Researcher: The target is a DUF7668 domain-containing protein from the Microgenomates group.

Target sequence: MDNQTFEQIKKATREVEIALVNGDYISVDSSARKSRLTGEEIKNAIDKYGGKLSLSPESTYNNIYTIEIENSNPKAWAVDLDLWTNGKLSDLTAQLTVVAEERGFIGLIDDIHVL

Starting binder: QLRINEIYPLIASFDLEDEGPEAFLQRIKEYLKERGLEPYIAFFKERIDHNVEKRRERKERRKQ

Computed backbone of the complex, before any changes:
């Protein structure tokens, strides 16, 4: 995967993280393709775990788990973003599908759960 | 070509707590075979293997 594509995937993922940390659960479903979870479902998953989401360090994105979904239309990748709570790495993971839409890469939340 | 929304039901059922990774993989294989999506078995196996390893790492972190 080339650097420009990887940077676009990270940007889309970072936008989702920022929305979650800010409690803006509606904005993560603002694309032409809706997230699999509603804003209420997202909020409930985070509340069930406990604590307050905080931004991950930038180093999180250096080796973020990304796998291409072959032959997808539009082109897409599965991304796992480990979430941080109260300034510490949590057991909570946001599993995303990042989609290369015409207007830009969009992160869709597939699930948020403890692994 | 695979449309993204065709895999979303499997993503929603991606929970290792109710069953072991081998049983889950078998269920995913059956689901994919029923829909003519056998080529994607490798994708889901890689996702399952990744989750198993991450769960192991998190269990070790919780012991501290």
């Amino acid at each position: 995967m080339d650097n420009q594509t990887f940077e676009q995937i990270k940007k889309a993922t970072r936008e989702v993280e920022i929305a979650l940390v800010n409690g803006d659960y509606i904005s993560v479903d603002s694309s032409a393709r809706k997230s699999r979870l509603t804003g209420e479902e997202i909020k409930n998953a985070i509340d069930k775990y406990g604590g307050k989401l905080s931004l991950s360090p930038e180093s999180t994105y250096n080796n973020i788990y990304t796998i291409e979904i072959e032959n997808s239309n539009p082109k897409a990748w599965a991304v796992d973003l480990d979430l941080w709570t109260n300034g510490k790495l949590s057991d909570l993971t946001a599993q995303l599908t990042v989609v290369a839409e015409e207007r830009g890469f969009i992160g869709l939340i597939d699930d948020i759960h403890v692994l | 070509q695979l449309r993204i929304n065709e895999i979303y039901p499997l993503i929603a059922s991606f929970d290792l707590e109710d069953e072991g990774p081998e049983a889950f993989l078998q269920r995913i294989k059956e689901y994919l075979k029923e829909r003519g999506l056998e080529p994607y078995i490798a994708f889901f196996k890689e996702r399952i293997d990744h989750n198993v390893e991450k769960r192991r790492e998190r269990k070790e972190r919780r012991k501290q």

Modeller: All structures and binding outcomes here are predicted, not measured.

Researcher: Does Q1E+R47G+R61Q make the binder stick better? Its terminal Q1 touches target N73. In helix 3, R47 lies against target Y65 and A78 and pairs with D80, while R61 contacts target L89, S90 and D91.

Modeller: No, predicted binding is worse, so the start remains the reference. No reliable pose emerges. Losing the arginines' salt bridges could be responsible, but the substitutions cannot be separated.

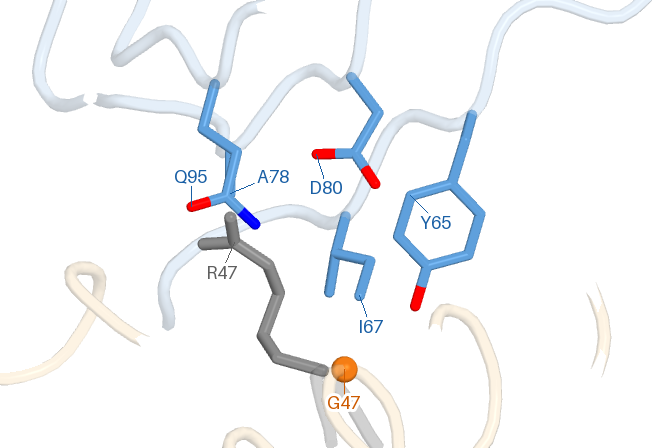
R47G near target Y65, A78 and D80, with the old side chain gray, the new orange and target residues blue. Dashes in these pictures mark polar contacts in a single prediction; the description keeps to bonds found in a majority of the models.

Researcher: With E46K, would the complex be more or less stable? Binder E46, in helix 3, rests on target I67.

Modeller: About equally stable in the model, so the reference stays. Lysine keeps that contact, and binder Y8 now touches target S35. The side chain's hydrocarbon stem probably matters more than its charge.

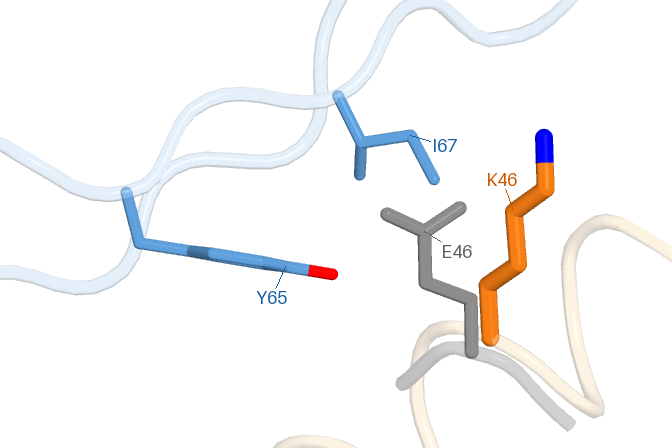
E46K beside target Y65 and I67.

Researcher: Explain what L2D+L10I+G20S does. The binder's L2, in the N-terminal loop, forms backbone hydrogen bonds with target N71 and N73. Its helix 1 L10 and loop G20 make no lasting contact.

Modeller: It greatly enhances predicted binding and becomes the reference. Binder D2 forms a salt bridge with target R33, binder Q1 and R3 hydrogen-bond to target N73 through their backbones, and binder I4 meets target S72, though some other contacts disappear. I10 and S20 stay off the target. The charge pair may anchor the terminus, but D2 is not tested alone.

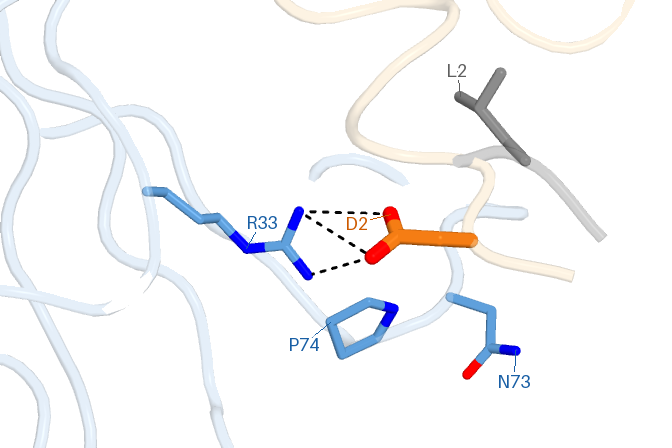
L2D near target R33, N73 and P74, with the old binder overlaid on the new pose.

Researcher: What does A42S do to the strength of the complex? Binder A42, in helix 3, has no persistent target contact.

Modeller: Nothing notable is predicted, and the reference stays. Serine finds no partner either, and binder E46 loses a hydrogen bond to target Y65 at no apparent cost.

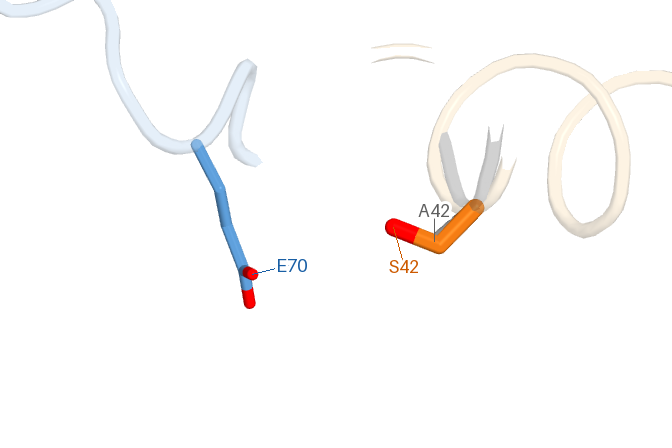
A42S near target E70.

Researcher: Does N5H+F43V+R61K improve binding? Binder N5, in helix 1, hydrogen-bonds to target R33, F43 in helix 3 covers target I67, I69 and A78, and R61 still holds target L89, S90 and D91.

Modeller: No, predicted binding is much worse, with no dependable pose, so it is dropped. Valine may be too small for that hydrophobic patch, though either other substitution could contribute.

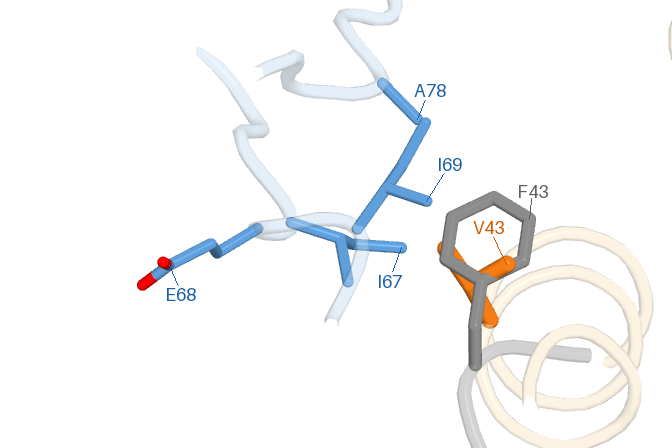
F43V beside target I67, I69 and A78.

Researcher: Would N5A, replacing that same partner of target R33, make the complex more or less stable?

Modeller: More stable, by prediction, and this becomes the reference. Alanine only grazes target R33, so the contacts don't explain the gain. Its preference for helices might steady helix 1.

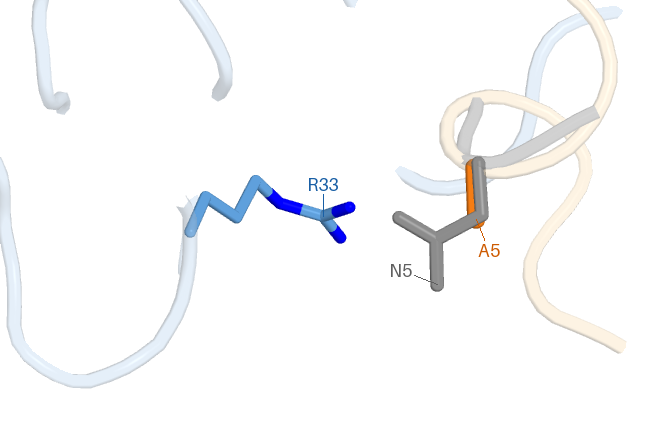
N5A beside target R33.

Researcher: Explain the effect of R3P+I28V+R47Q. Binder R3, starting helix 1, touches target S72 and bonds backbone to backbone with N73. Binder I28, in helix 2, has no steady target contact, and R47 now pairs with target D110.

Modeller: It severely impairs modelled binding and is discarded. Binder P3 disengages, Q1 and I4 lose their bonds to target N73, and V28 stays off the target. Binder Q47 trades its salt bridge for a hydrogen bond to target Y65. Either disruption could explain the drop.

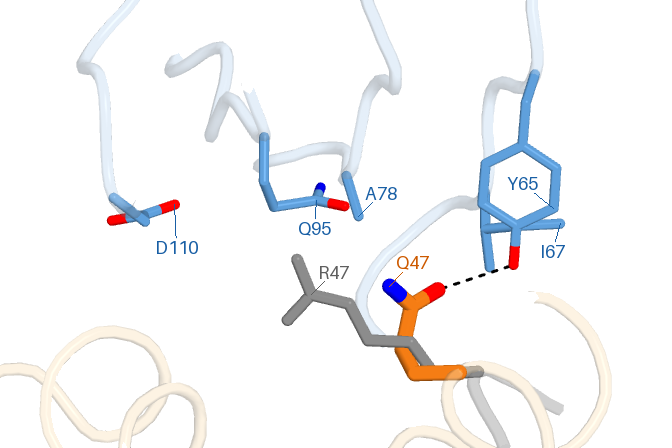
R47Q among target Y65, Q95 and D110.

Researcher: What does D2L+Y40F+R47Q do to the complex? Binder D2 and R47 pair with target R33 and D110. Binder Y40, in helix 3, lies on target I69 and N71 and hydrogen-bonds to the N71 backbone.

Modeller: The prediction is much weaker binding, so the reference stands. The pose moves: binder L2 only brushes target V99, F40 keeps the packing without the hydrogen bond, and Q47 turns to target Y65. The lost polar anchors may share the blame.

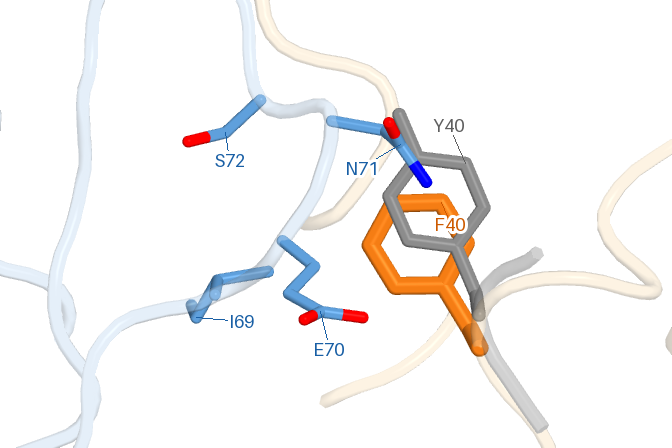
Y40F beside target I69 and N71.

Researcher: Does P9R help the binder stick? Its P9, in helix 1, makes no regular target contact.

Modeller: No, computed binding is far worse, and P9 stays. Arginine just reaches target R36, while binder Q1, D2 and R3 lose contacts. Charge repulsion may contribute, or proline may help shape the N-terminal segment.

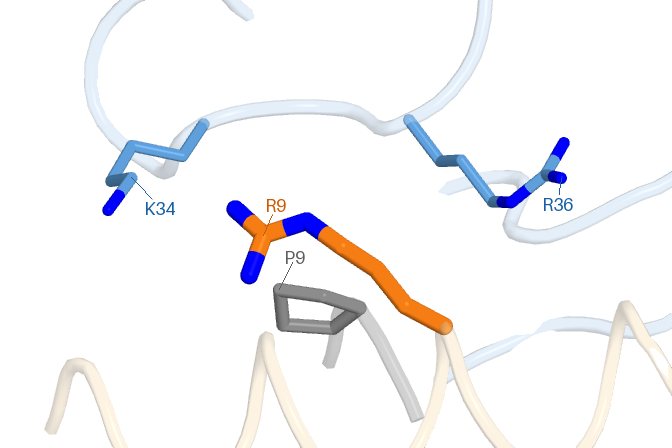
P9R near target K34 and R36, with the old binder overlaid on the new pose.

Researcher: Is the complex more or less stable with R47Q alone, at the binder arginine paired with target D110?

Modeller: Far less stable in the prediction, so R47 stays. No trustworthy pose remains. Neutral glutamine cannot form a salt bridge, suggesting this acidic region needs a positive partner. This substitution could suffice to explain both earlier mutants containing it.

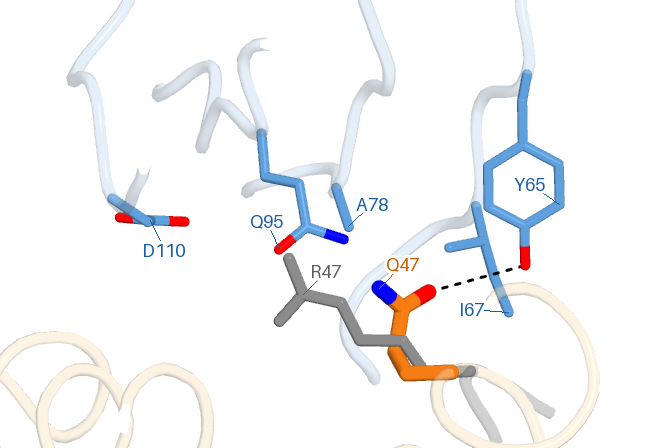
R47Q with target Y65, Q95 and D110.

Researcher: Explain what F43L+E46D+H50F does. In binder helix 3, F43 covers target I67, I69 and A78, E46 touches target I67, and H50 rests on target Y65 while hydrogen-bonding to D80.

Modeller: It sharply impairs predicted binding and is set aside. Without a credible pose, I can only infer that shorter side chains cover target I67 poorly, or that phenylalanine leaves target D80 without histidine's bond.

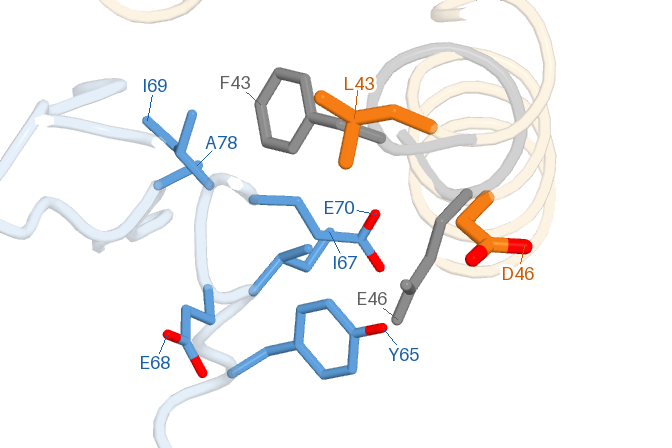
F43L and E46D near target Y65, I67, I69 and A78.

Researcher: What does R3P alone do to the complex? Binder R3 meets target S72 and the N73 backbone.

Modeller: It is predicted to weaken it greatly, so R3 stays. Proline barely reaches target I69, and binder Q1 and I4 also let go of target N73. Proline lacks a backbone NH and restricts the chain, which probably disrupts this pairing.

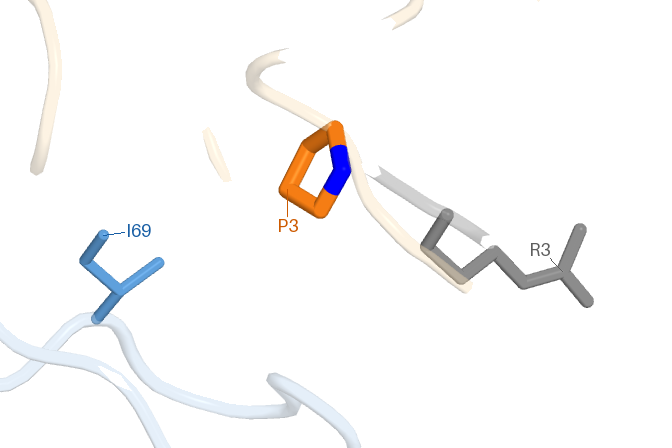
R3P near target I69, with the old binder overlaid on the new pose.

Researcher: Does A42S improve binding in the current reference, where binder A42 still lacks a target partner?

Modeller: No, predicted binding stays roughly where it was, and alanine is kept. Serine merely skims target E70, consistent with a peripheral position.

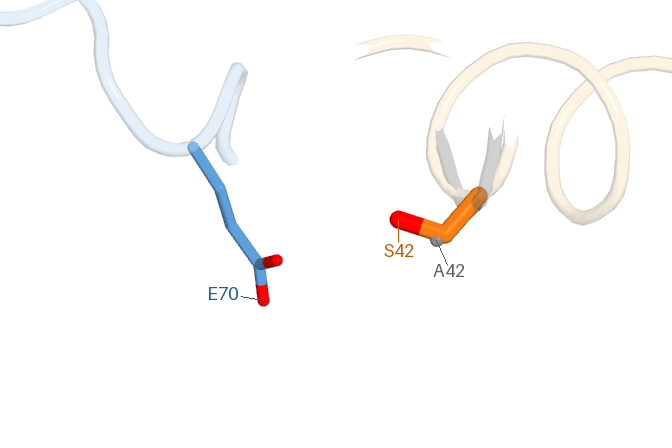
A42S beside target E70.

Researcher: Would D2L+P9R+N51V make the complex more or less stable? Binder D2 pairs with target R33, P9 has no partner, and N51, in helix 3, lightly touches target Q95 and L115.

Modeller: Much less stable, as modelled, so it is not kept. The binder shifts, its L2 grazing target R36, R9 approaching that same positive residue, and V51 making no lasting contact. P9R is damaging alone, so the others' share is unclear.

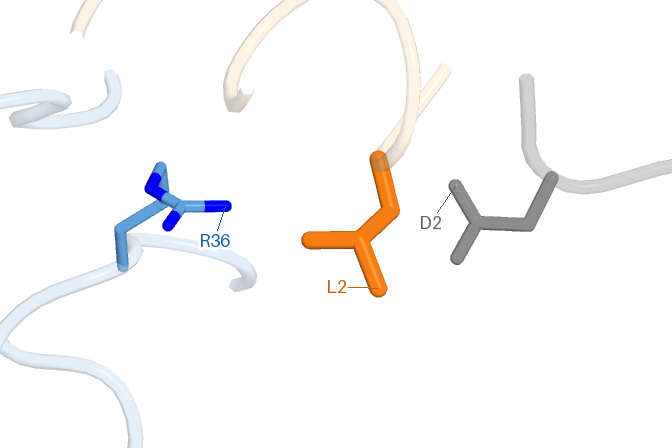
D2L near target R36, with the old binder overlaid on the new pose.

Researcher: Explain the effect of R3A+Y8W+H50A. Binder R3 holds target S72 and N73, and H50 holds target Y65 and D80. Binder Y8, in helix 1, nestles among target R36, T97, L108 and D110, hydrogen-bonding to D110 and the R36 backbone.

Modeller: It strongly impairs expected binding, leaving the reference unchanged. Binder A3 scarcely touches target N71, W8 only brushes target R36 and D110, and A50 keeps target Y65 but loses D80. Tryptophan is bulkier and lacks tyrosine's hydroxyl, so it may fit poorly, but no substitution is isolated.

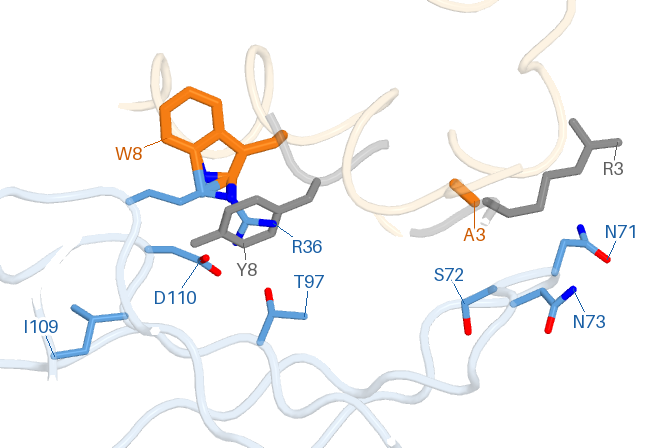
Y8W and R3A near target R36, N71, N73 and D110.

Researcher: What does I4P do to the complex? Binder I4, in helix 1, sits against target R33, S72, P74 and A76 and pairs with the N73 backbone.

Modeller: It greatly weakens the modelled complex and is rejected. The pose shifts, proline only skims target I69, E70 and N71, and binder Q1, D2 and R3 lose contacts. Removing both isoleucine's bulk and its backbone NH probably unseats the terminus.

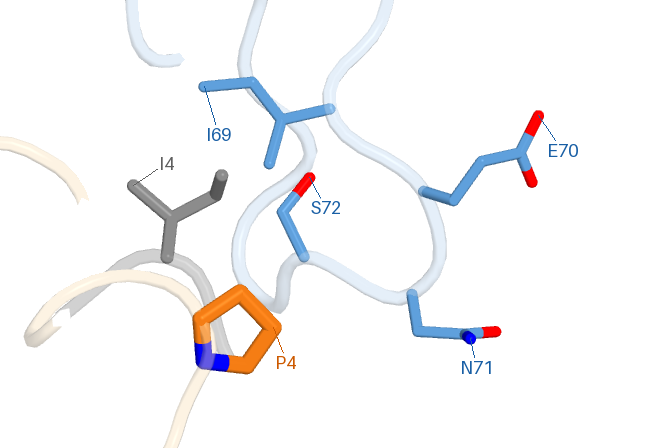
I4P near target I69, E70, N71 and S72, with the old binder overlaid on the new pose.

Researcher: Which design is best overall, and what does this target want?

Modeller: The best carries L2D+N5A+L10I+G20S, with a confidently modelled interface and far better predicted binding than the start.

Final binder: QDRIAEIYPIIASFDLEDESPEAFLQRIKEYLKERGLEPYIAFFKERIDHNVEKRRERKERRKQ

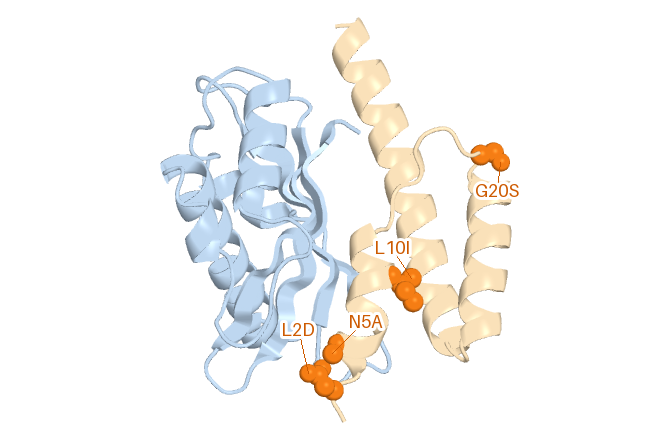
The final complex, target pale blue and binder pale orange, with side chains differing from the start as orange spheres.

The predictions favor a binder N-terminus paired with the target N73 backbone, with an acid at position 2 facing target R33, hydrophobic I4 and alanine at 5. They favor positive R47 opposite target D110.

Support comes only from contacts and combined mutants for binder D2, for Y8 and Y40 as hydrogen-bonding aromatics, F43 over target I67, I69 and A78, H50 beside target D80, and R61 beside target D91. Binder K54, R58 and R62, never varied, add salt bridges to target D82 or D91.

Binder positions 42 and 46 tolerate serine and lysine respectively. The predictions argue against proline at 3 or 4, arginine replacing P9 near target R36, and neutralizing R47.